# Tuning an antibody Fv against an ASCH domain-containing protein

How do you grip a surface where charges and greasy patches lie side by side? On this ASCH domain-containing protein from Chlorobiaceae, the site includes helices that mix acidic and hydrophobic side chains, along with a loop whose backbone offers hydrogen bonds. A binder has to cover the nonpolar parts without stranding the polar groups beside them.

Target sequence: MDFSEFVLAFHEQIKVGSIFRNPKKGDSTVMSVKNGKVRYKREESNFYISIEVLYQAYSTFIGRKMSTKDLKAYKPEIFDQNGTPPGHGCNTTFLLCVLVEMNLARSIEGKGVSGDPFFVIIDSY

Starting Fv: VH: EVKLQESGPGLVAPSQSLSITCTVSGFSLTSYIVNWVRQPPGKGLEWLGMITALGTTSYNSALKSRLSISKDNSKSQVFLKMNSLQTDDTARYYCARDNLGDYQRGMDYWGQGTSVTVSS VL: DIELTQSPASLAVSLGQRATISCRASKSLGPYRSRYMFWYQQKPGQPPKLLIYLLKNRHSGVPDRFWGSGSGTDFTLNIHPVEEEDAATYYCQHLYNDIYTFGAGTKLEIK

Folding the sequences together gives this model.
Amino acid sequence: MDFSEFVLAFHEQIKVGSIFRNPKKGDSTVMSVKNGKVRYKREESNFYISIEVLYQAYSTFIGRKMSTKDLKAYKPEIFDQNGTPPGHGCNTTFLLCVLVEMNLARSIEGKGVSGDPFFVIIDSY
Amino acid sequence: EVKLQESGPGLVAPSQSLSITCTVSGFSLTSYIVNWVRQPPGKGLEWLGMITALGTTSYNSALKSRLSISKDNSKSQVFLKMNSLQTDDTARYYCARDNLGDYQRGMDYWGQGTSVTVSS
Amino acid sequence: DIELTQSPASLAVSLGQRATISCRASKSLGPYRSRYMFWYQQKPGQPPKLLIYLLKNRHSGVPDRFWGSGSGTDFTLNIHPVEEEDAATYYCQHLYNDIYTFGAGTKLEIK
């Protein structure tokens, strides 16, 4: 889907108060969707990610496997706590959860360990 | 208060380039799409192009080779450049905000427009 | 890309009656993509104003006597009852693959 379609679908399917079970542990809760950004809470911390960034990652990996490792390599300033400037690793699994919720991927796979990171296969239709 | 204001040269000779600045206030260019639209005197609206919050651009297919849109987020300014002007490029040029920030879409705020005349 | 054909180019409607403005897409839009239809009102000497977004939603401050509908190739803006202040030119606009397309406009006059 193009950017305009993605934004519309996101708005319809990702609600304030939506809870995503993270693949390893804990939950992520959508706290607000405002000014083109999602604020979500994980444990006691708030995280922010642009919907356009979510789309750019989706568009880059459409029809392919997309892992948390791939995302950290793709945009470390968003997805990698060790980036320069540092991003947030929580954004990787949040994106995977969003794509599954939007039916753009079936399920999160992988064990979340070295050599077998969490991933989705993004549908191309 | 959301505002957009266009500033341009007024009169341009044929074959020259047009540069127009859209200065915005009341919203962040990092959260909204800005579109450029023109209207020849007595005629309809024609979309020229847009720039997204992250700086991705899209252009009218018929005009793409002559257009460039850029922005400076820190100055709250969006720039339109159009090359190789002809007399039929005479129009009022608008910038308009796309309501992406609230997921409604649609150009909800427009500038007053700036008149550009291409005359030999 | 999508082309939009508006009709009529102008119409005159009596105060209190119904105005119907047509916008036809150059190819059939599926039910999902039909939602990317927008309507704008423009009065002389003013920039356009957003009336209808995403096919049938009224923008803030737009009275409920305005409504949009349609699917496939055929889309309409309806105004009922028509009031004196509705004298303006109306544009449809579609958004497809991040390309914005306007119709040529329909001028509404009150007789």
């Amino acid at each position: 889907m193009d950017f305009s379609e993605f934004v519309l679908a996101f708005h319809e399917q990702i609600k304030v108060g939506s809870i995503f079970r993270n693949p390893k542990k804990g939950d992520s809760t959508v706290m607000s969707v405002k000014n083109g950004k999602v604020r979500y809470k994980r444990e006691e911390s708030n995280f922010y990610i642009s919907i356009e960034v979510l789309y750019q990652a989706y568009s880059t990996f459409i029809g392919r496997k997309m892992s948390t490792k791939d995302l950290k390599a793709y945009k470390p300033e968003i997805f990698d706590q060790n980036g320069t400037p540092p991003g947030h690793g929580c954004n990787t699994t949040f994106l995977l959860c969003v794509l599954v919720e939007m039916n753009l991927a079936r399920s999160i796979e992988g064990k979340g360990v070295s050599g077998d990171p969490f991933f989705v296969i993004i549908d191309s239709y | 208060e959301v505002k957009l204001q266009e500033s341009g040269p007024g009169l341009v000779a044929p074959s020259q380039s047009l540069s127009i600045t859209c200065t915005v206030s009341g919203f962040s260019l990092t959260s909204y799409i800005v579109n450029w639209v023109r209207q020849p005197p007595g005629k309809g609206l024609e979309w020229l192009g847009m720039i997204t919050a992250l700086g991705t651009t899209s252009y009218n297919s018929a005009l793409k080779s002559r257009l460039s849109i850029s922005k400076d987020n820190s100055k709250s300014q969006v720039f339109l450049k159009m090359n190789s002007l002809q007399t039929d490029d005479t129009a009022r040029y608008y910038c308009a905000r796309d309501n992406l920030g609230d997921y409604q879409r649609g150009m909800d705020y427009w500038g007053q427009g700036t008149s550009v005349t291409v005359s030999s | 890309d999508i082309e939009l054909t508006q009709s009529p180019a102008s119409l005159a409607v009596s105060l209190g009656q119904r105005a119907t403005i047509s916008c036809r897409a150059s190819k059939s839009l599926g039910p999902y993509r039909s939602r990317y239809m927008f309507w704008y009102q423009q009065k002389p000497g003013q920039p356009p104003k957003l009336l209808i977004y995403l096919l049938k939603n009224r923008h803030s401050g737009v009275p409920d006597r305005f409504w949009g509908s349609g699917s496939g190739t055929d889309f309409t803006l309806n105004i009922h009852p028509v009031e004196e202040e509705d004298a303006a030119t109306y544009y449809c606009q579609h958004l497809y693959n991040d390309i914005y397309t306007f119709g040529a406009g329909t001028k509404l006059e009150i007789k």

Every structure and outcome here comes from computational prediction, and none has been tested in the lab. Binder residues carry the prefix VH or VL, and residues without a prefix belong to the target. Numbering is sequential along each chain, not an antibody scheme.

At the start, the VL loops face the N-terminal helix from S4 to E12, CDR-H3 meets F3 and H11, CDR-H1 reaches N35, and CDR-H2 lies against E52 and V53. Each candidate is built on and compared with the template, meaning the best design so far.

## 1. VH I33P + VL D98S

With VH I33P + VL D98S, the modelled interface deteriorates. In the template, VH I33 only grazes F3, while VL D98 hydrogen-bonds to S4 but sits near the like charge of D2. The candidate has no reliable pose from which to read new contacts. Serine might relieve the repulsion and proline might distort CDR-H1, but their effects cannot be separated. Neither is kept.

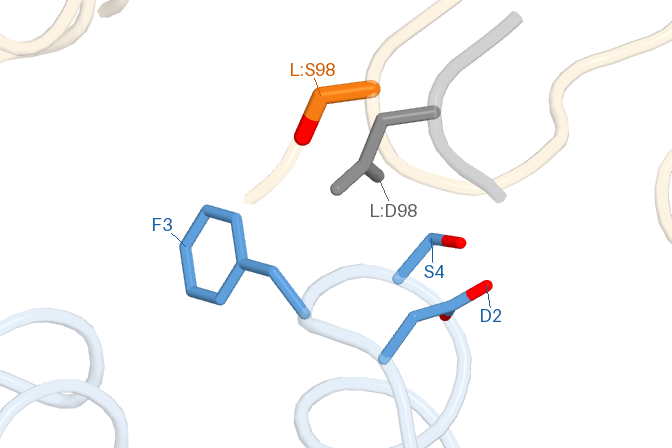
VL D98S near target D2, F3 and S4, with the old side chain in gray, the new one in orange and target residues in blue. Here and below, any dashes link polar atoms that lie close in one sampled model; only those that persist from model to model count as bonds in the text.

## 2. VL R33S

VL R33S improves the modelled interface. The arginine forms a salt bridge with E5, whereas serine hardly reaches it, and VL Y36 also loses its hydrogen bond to the E5 backbone. These losses do not explain the gain, though they suggest that this salt bridge is dispensable. The candidate becomes the template.

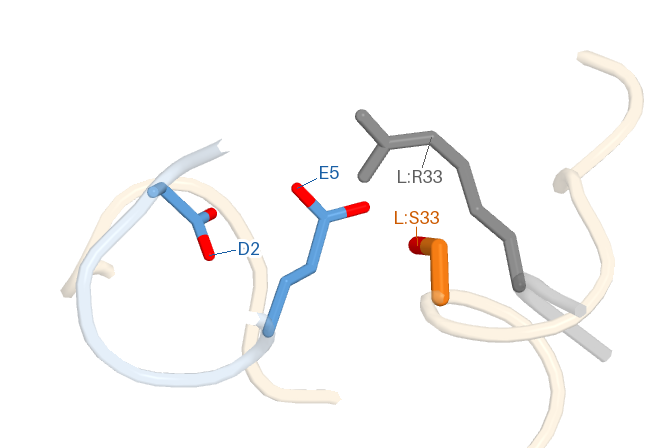
VL R33S beside target D2 and E5.

## 3. VL R35L

After VL R35L, the modelled interface deteriorates sharply. This CDR-L1 arginine rests against L8 and pairs its charge with E12. Leucine could suit L8 but offers E12 nothing, which may be why the candidate cannot be placed with confidence. Arginines in the same loop need not be equally expendable, and this one stays.

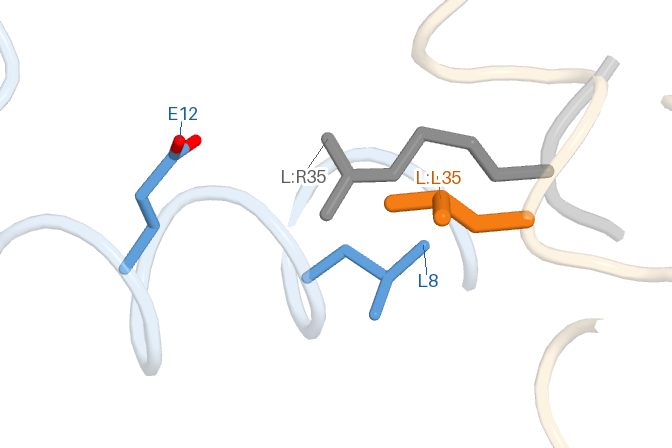
VL R35L with target L8 and E12.

## 4. VH L54I

VH L54I causes a large deterioration of the modelled interface. The CDR-H2 leucine lies against E52 and V53, and its backbone hydrogen-bonds to E52. No dependable pose emerges for isoleucine. Although the two are isomers, isoleucine branches next to the backbone, which could disturb both the fit and the loop's shape. Leucine is retained.

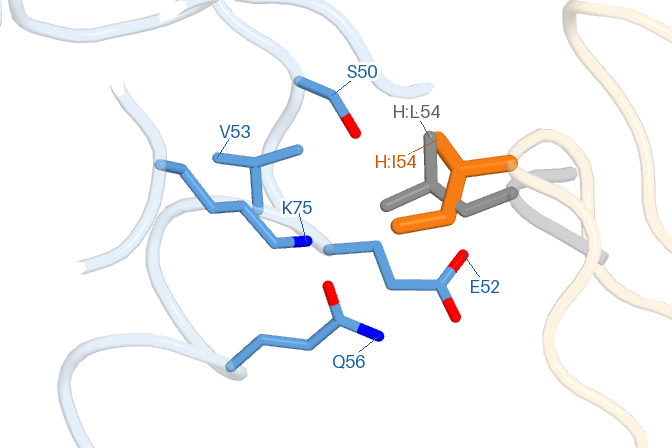
VH L54I among target S50, E52, V53, Q56 and K75.

## 5. VH A53D

With VH A53D, the modelled interface again deteriorates markedly. The alanine makes only glancing contact with E52, and the candidate's pose is uncertain. Aspartate would put a carboxylate beside the target's own, so repulsion is a plausible cause. The template stands.

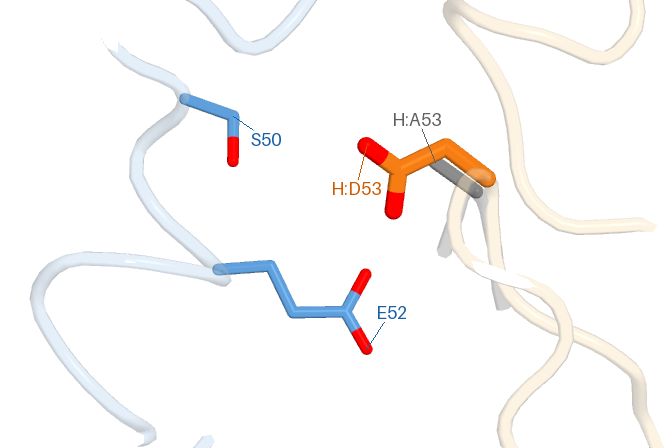
VH A53D near target S50 and E52, with the variant laid onto the earlier design's pose.

## 6. VH Y32N

For VH Y32N, the modelled interface deteriorates severely. This CDR-H1 tyrosine merely brushes N35, and the asparagine variant has no trustworthy pose. So little contact cannot account for the result; perhaps the ring supports the binder's own loops. The mutation is dropped.

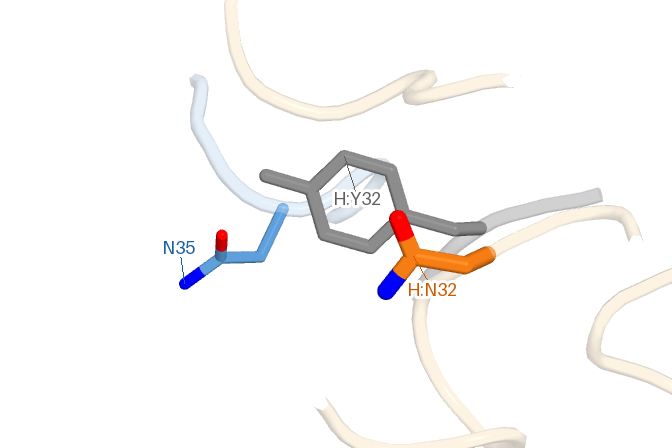
VH Y32N next to target N35.

## 7. VH S31N

VH S31N makes the modelled interface deteriorate. Serine nestles against N35 and hydrogen-bonds to its backbone. Asparagine can form hydrogen bonds too, but its longer side chain may not fit the same geometry. With the pose unresolved, that remains an inference. Serine stays.

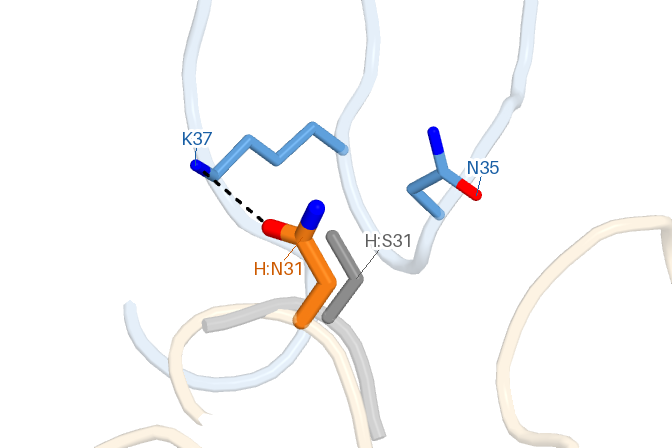
VH S31N with target N35 and K37.

## 8. VH G101S

Under VH G101S, the modelled interface deteriorates steeply. The CDR-H3 glycine makes a backbone-to-backbone hydrogen bond with N35, and the serine variant settles into no clear pose. A small polar side chain may upset that arrangement without supplying anything in its place. The template is unchanged.

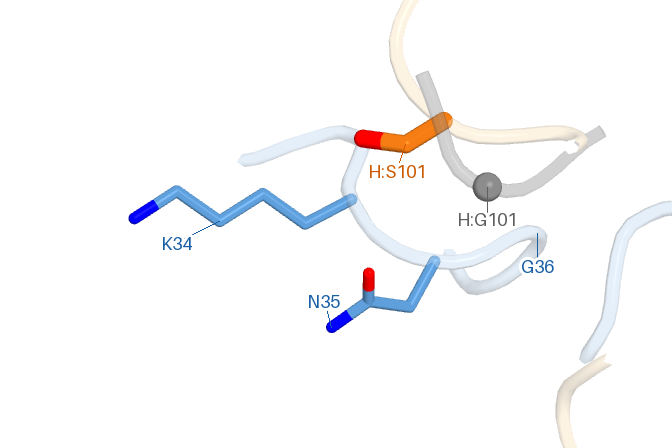
VH G101S beside target K34, N35 and G36.

## 9. VH A53S

VH A53S leaves the modelled interface about level. Where alanine scarcely meets E52, serine hydrogen-bonds to it through both side chain and backbone. New hydrogen bonds need not be a net gain, since they often replace bonds to water. Set beside candidate 5, this suggests that the position accepts a small neutral group but not an acid. Alanine remains.

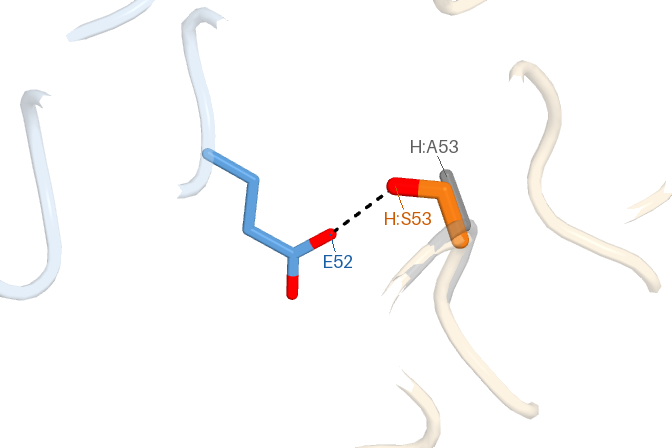
VH A53S against target E52.

## 10. VH G101L + VL Y36L

Together, VH G101L + VL Y36L improve the modelled interface. VH L101 gives up the glycine's bond to N35, but lies against F3 and G36 and hydrogen-bonds to H11 through its backbone. VH D102 now engages the backbone of N35 and G36. VL Y36 had contacted S4 and L8 and bonded to the S4 backbone; VL L36 simply rests on S4 and E5. VH S31 loses its bond to N35, and VH L100 and VH Y103 leave V7.

CDR-H3 seems to reseat, with leucine offering F3 a nonpolar surface that serine could not. Neither mutation is tested alone, so the credit belongs to the pair, and both enter the template.

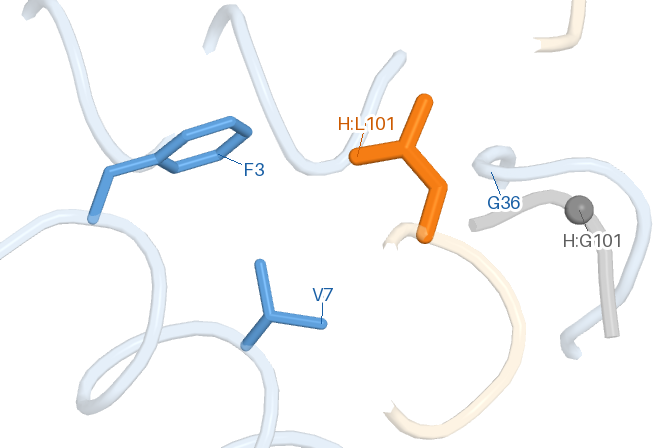
VH G101L with target F3, V7 and G36, the old binder laid onto the new pose.

## 11. VH D102H

The modelled interface deteriorates with VH D102H. Histidine still touches N35 but loses the aspartate's hydrogen bonds to the N35 and G36 backbone. VH L101 also loses its bond to H11, although VL L36 gains contact with L8. A compact carboxylate is a good acceptor for backbone NH groups, and the ring probably cannot imitate it. Aspartate is kept.

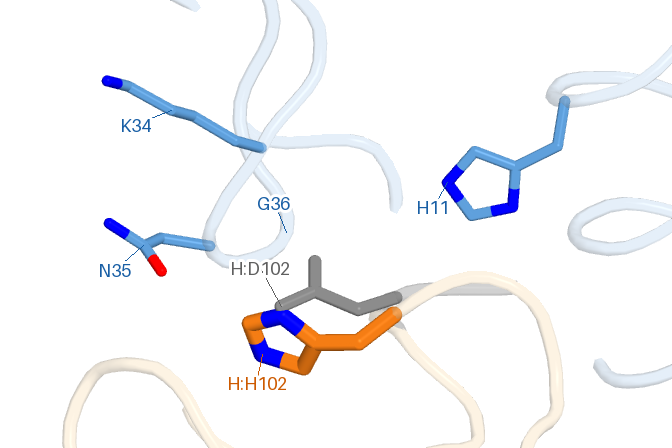
VH D102H near target H11, K34, N35 and G36.

## 12. VL Y32R

With VL Y32R, the modelled interface holds roughly steady. Tyrosine here covers M1, E5, L8 and A9 and hydrogen-bonds to Q13. Arginine keeps E5, L8 and A9, trading M1 and Q13 for a salt bridge with E12, while VL L36 picks up L8. The gains and losses appear to cancel, and the template keeps tyrosine.

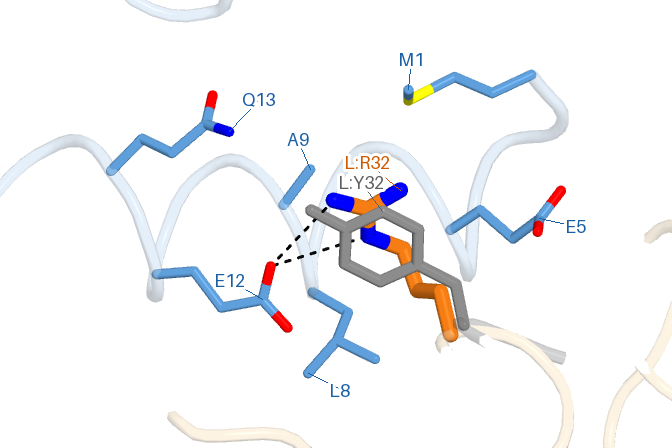
VL Y32R along target M1, E5, L8, A9, E12 and Q13.

## 13. VL Y32L

VL Y32L likewise makes little difference to the modelled interface. Leucine retains only E5 and L8 from the tyrosine's footprint. VL L36 again gains L8, and VH T56 loses a hydrogen bond to Q56. All three side chains tried here cover E5 and L8, which may be enough in this template. The mutation is not adopted.

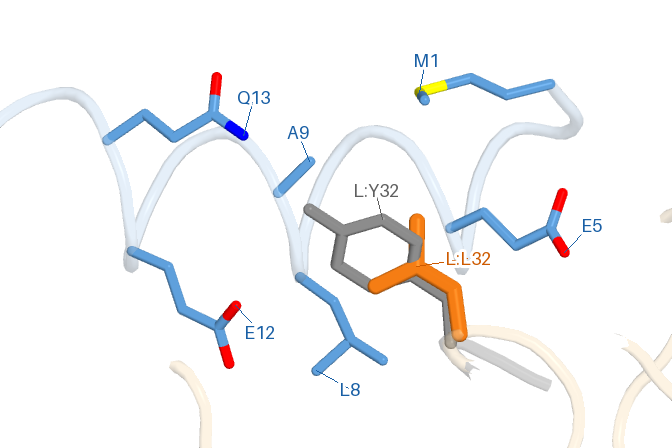
VL Y32L along target M1, E5, L8, A9, E12 and Q13.

## 14. VH Y103T

VH Y103T brings an improvement in the modelled interface. Tyrosine leans on H11, whereas threonine has no lasting target contact. Around it, VH L100 regains V7, VH L101 swaps its bond to H11 for a backbone-to-backbone bond with G36, and VH Q104 takes up hydrogen bonding to H11. The VH T56 bond to Q56 and the packing of VH D102 against N35 are lost. Removing the bulky ring probably lets its neighbours settle more favorably. This is the new template.

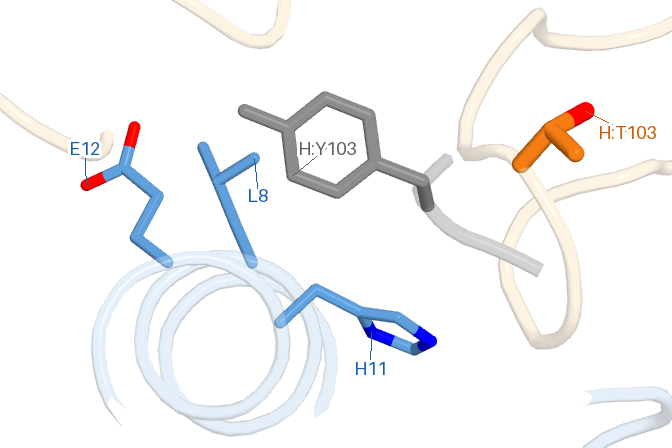
VH Y103T near target L8, H11 and E12.

## 15. VL Y32R

On the updated template, VL Y32R improves the modelled interface. The local exchange matches candidate 12: M1 and Q13 are released, E5, L8 and A9 stay covered, and a salt bridge forms with E12. This time VH L54 gains contact with V53 and VH T56 recovers its bond to Q56. Meanwhile VH L100 leaves S4, VL L36 leaves E5, and VL N97 loses its backbone bond to D2.

The two templates differ only by VH Y103T, so the arginine's value evidently depends on that background, perhaps through a small shift of the whole Fv. It is carried forward.

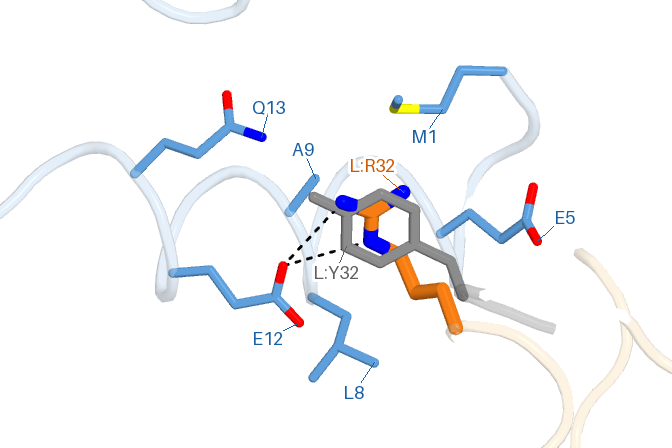
VL Y32R in the VH Y103T background, with target M1, E5, L8, A9, E12 and Q13.

## 16. VH T52R

With VH T52R, the modelled interface deteriorates greatly. Threonine touches and hydrogen-bonds to E52. Arginine lies against F3 and E52 but forms neither that bond nor a salt bridge. VH T56 loses Q56, VL N97 trades its contact with D2 and its bond to F3 for a backbone bond to D2, and VH L100 regains S4. Opposite charge is apparently no help when the side chain is too long to pair properly. Threonine stays.

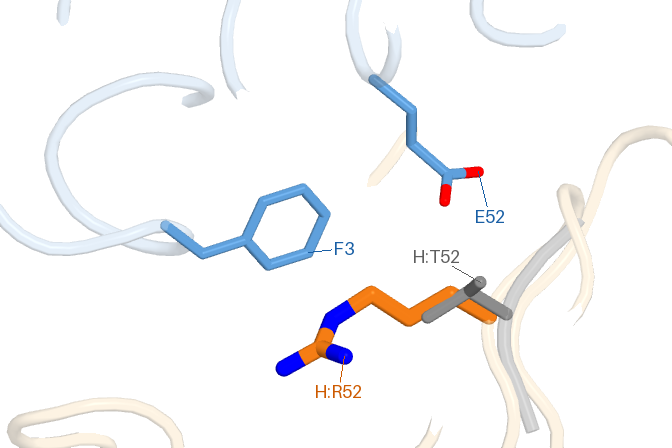
VH T52R with target F3 and E52.

## 17. VH L100R + VH D102E

VH L100R + VH D102E produce a major deterioration of the modelled interface. VH R100 keeps F3 and hydrogen-bonds to S4 but gives up the leucine's contact with V7. VH E102 touches N35 without the aspartate's bond to its backbone. VH L101 reverts from G36 to H11, VH Q104 loses its bond to H11, and VL N97 shifts its bonding from F3 to D2. A charge at a hydrophobic patch and an overlong acid are both plausible culprits, but the pair cannot tell us which matters. Neither is kept.

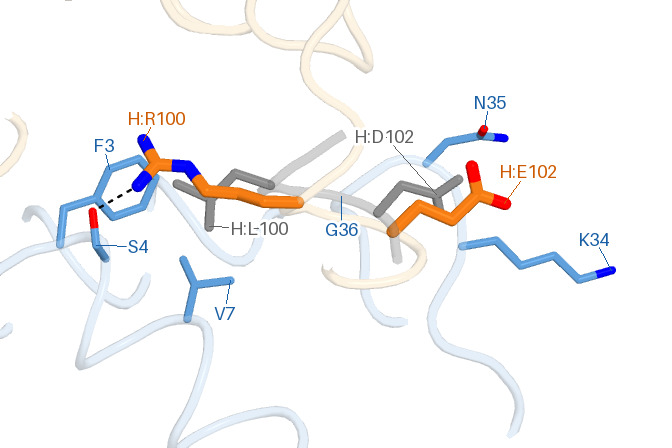
VH L100R + VH D102E near target F3, S4, V7, K34, N35 and G36.

## What this target wants from a binder

The best design is candidate 15, which carries VH G101L + VH Y103T and VL Y32R + VL R33S + VL Y36L. Its modelled interface is greatly improved over the start and is predicted with confidence.

Final Fv: VH: EVKLQESGPGLVAPSQSLSITCTVSGFSLTSYIVNWVRQPPGKGLEWLGMITALGTTSYNSALKSRLSISKDNSKSQVFLKMNSLQTDDTARYYCARDNLLDTQRGMDYWGQGTSVTVSS VL: DIELTQSPASLAVSLGQRATISCRASKSLGPRSSRLMFWYQQKPGQPPKLLIYLLKNRHSGVPDRFWGSGSGTDFTLNIHPVEEEDAATYYCQHLYNDIYTFGAGTKLEIK

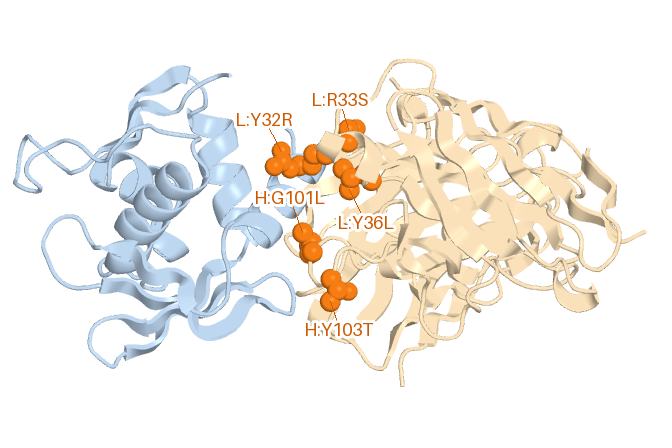
The final complex, with the target in pale blue, the binder in pale orange and side chains that differ from the start as orange spheres.

Along the N-terminal helix, the predictions favor hydrophobic cover with precisely placed charge. VH L100 and VH L101 cover F3, with VH L100 also reaching V7, while VL L36 and VL L54 meet L8. VL R35 and, once VH 103 is threonine, VL R32 lay their long side chains against L8 and pair with E12. VL N97 hydrogen-bonds at F3 and S4, and VH Q104 at H11.

Elsewhere they favor short polar groups and close fit: VH S31 and VH D102 for the N35 backbone, the VH L101 backbone for G36, VH T52 for E52 and VH T56 for Q56. VH L54 shapes itself to E52 and V53, and VH Y32 is worth keeping despite its slight contact.

The predictions argue against an acid at VH 53, isoleucine at VH 54, serine at VH 101, larger side chains at VH 31, VH 52 or VH 102, and loss of the charge at VL 35. At VL 33 and VH 103, they favor a small side chain over a large one, even at the price of a direct contact.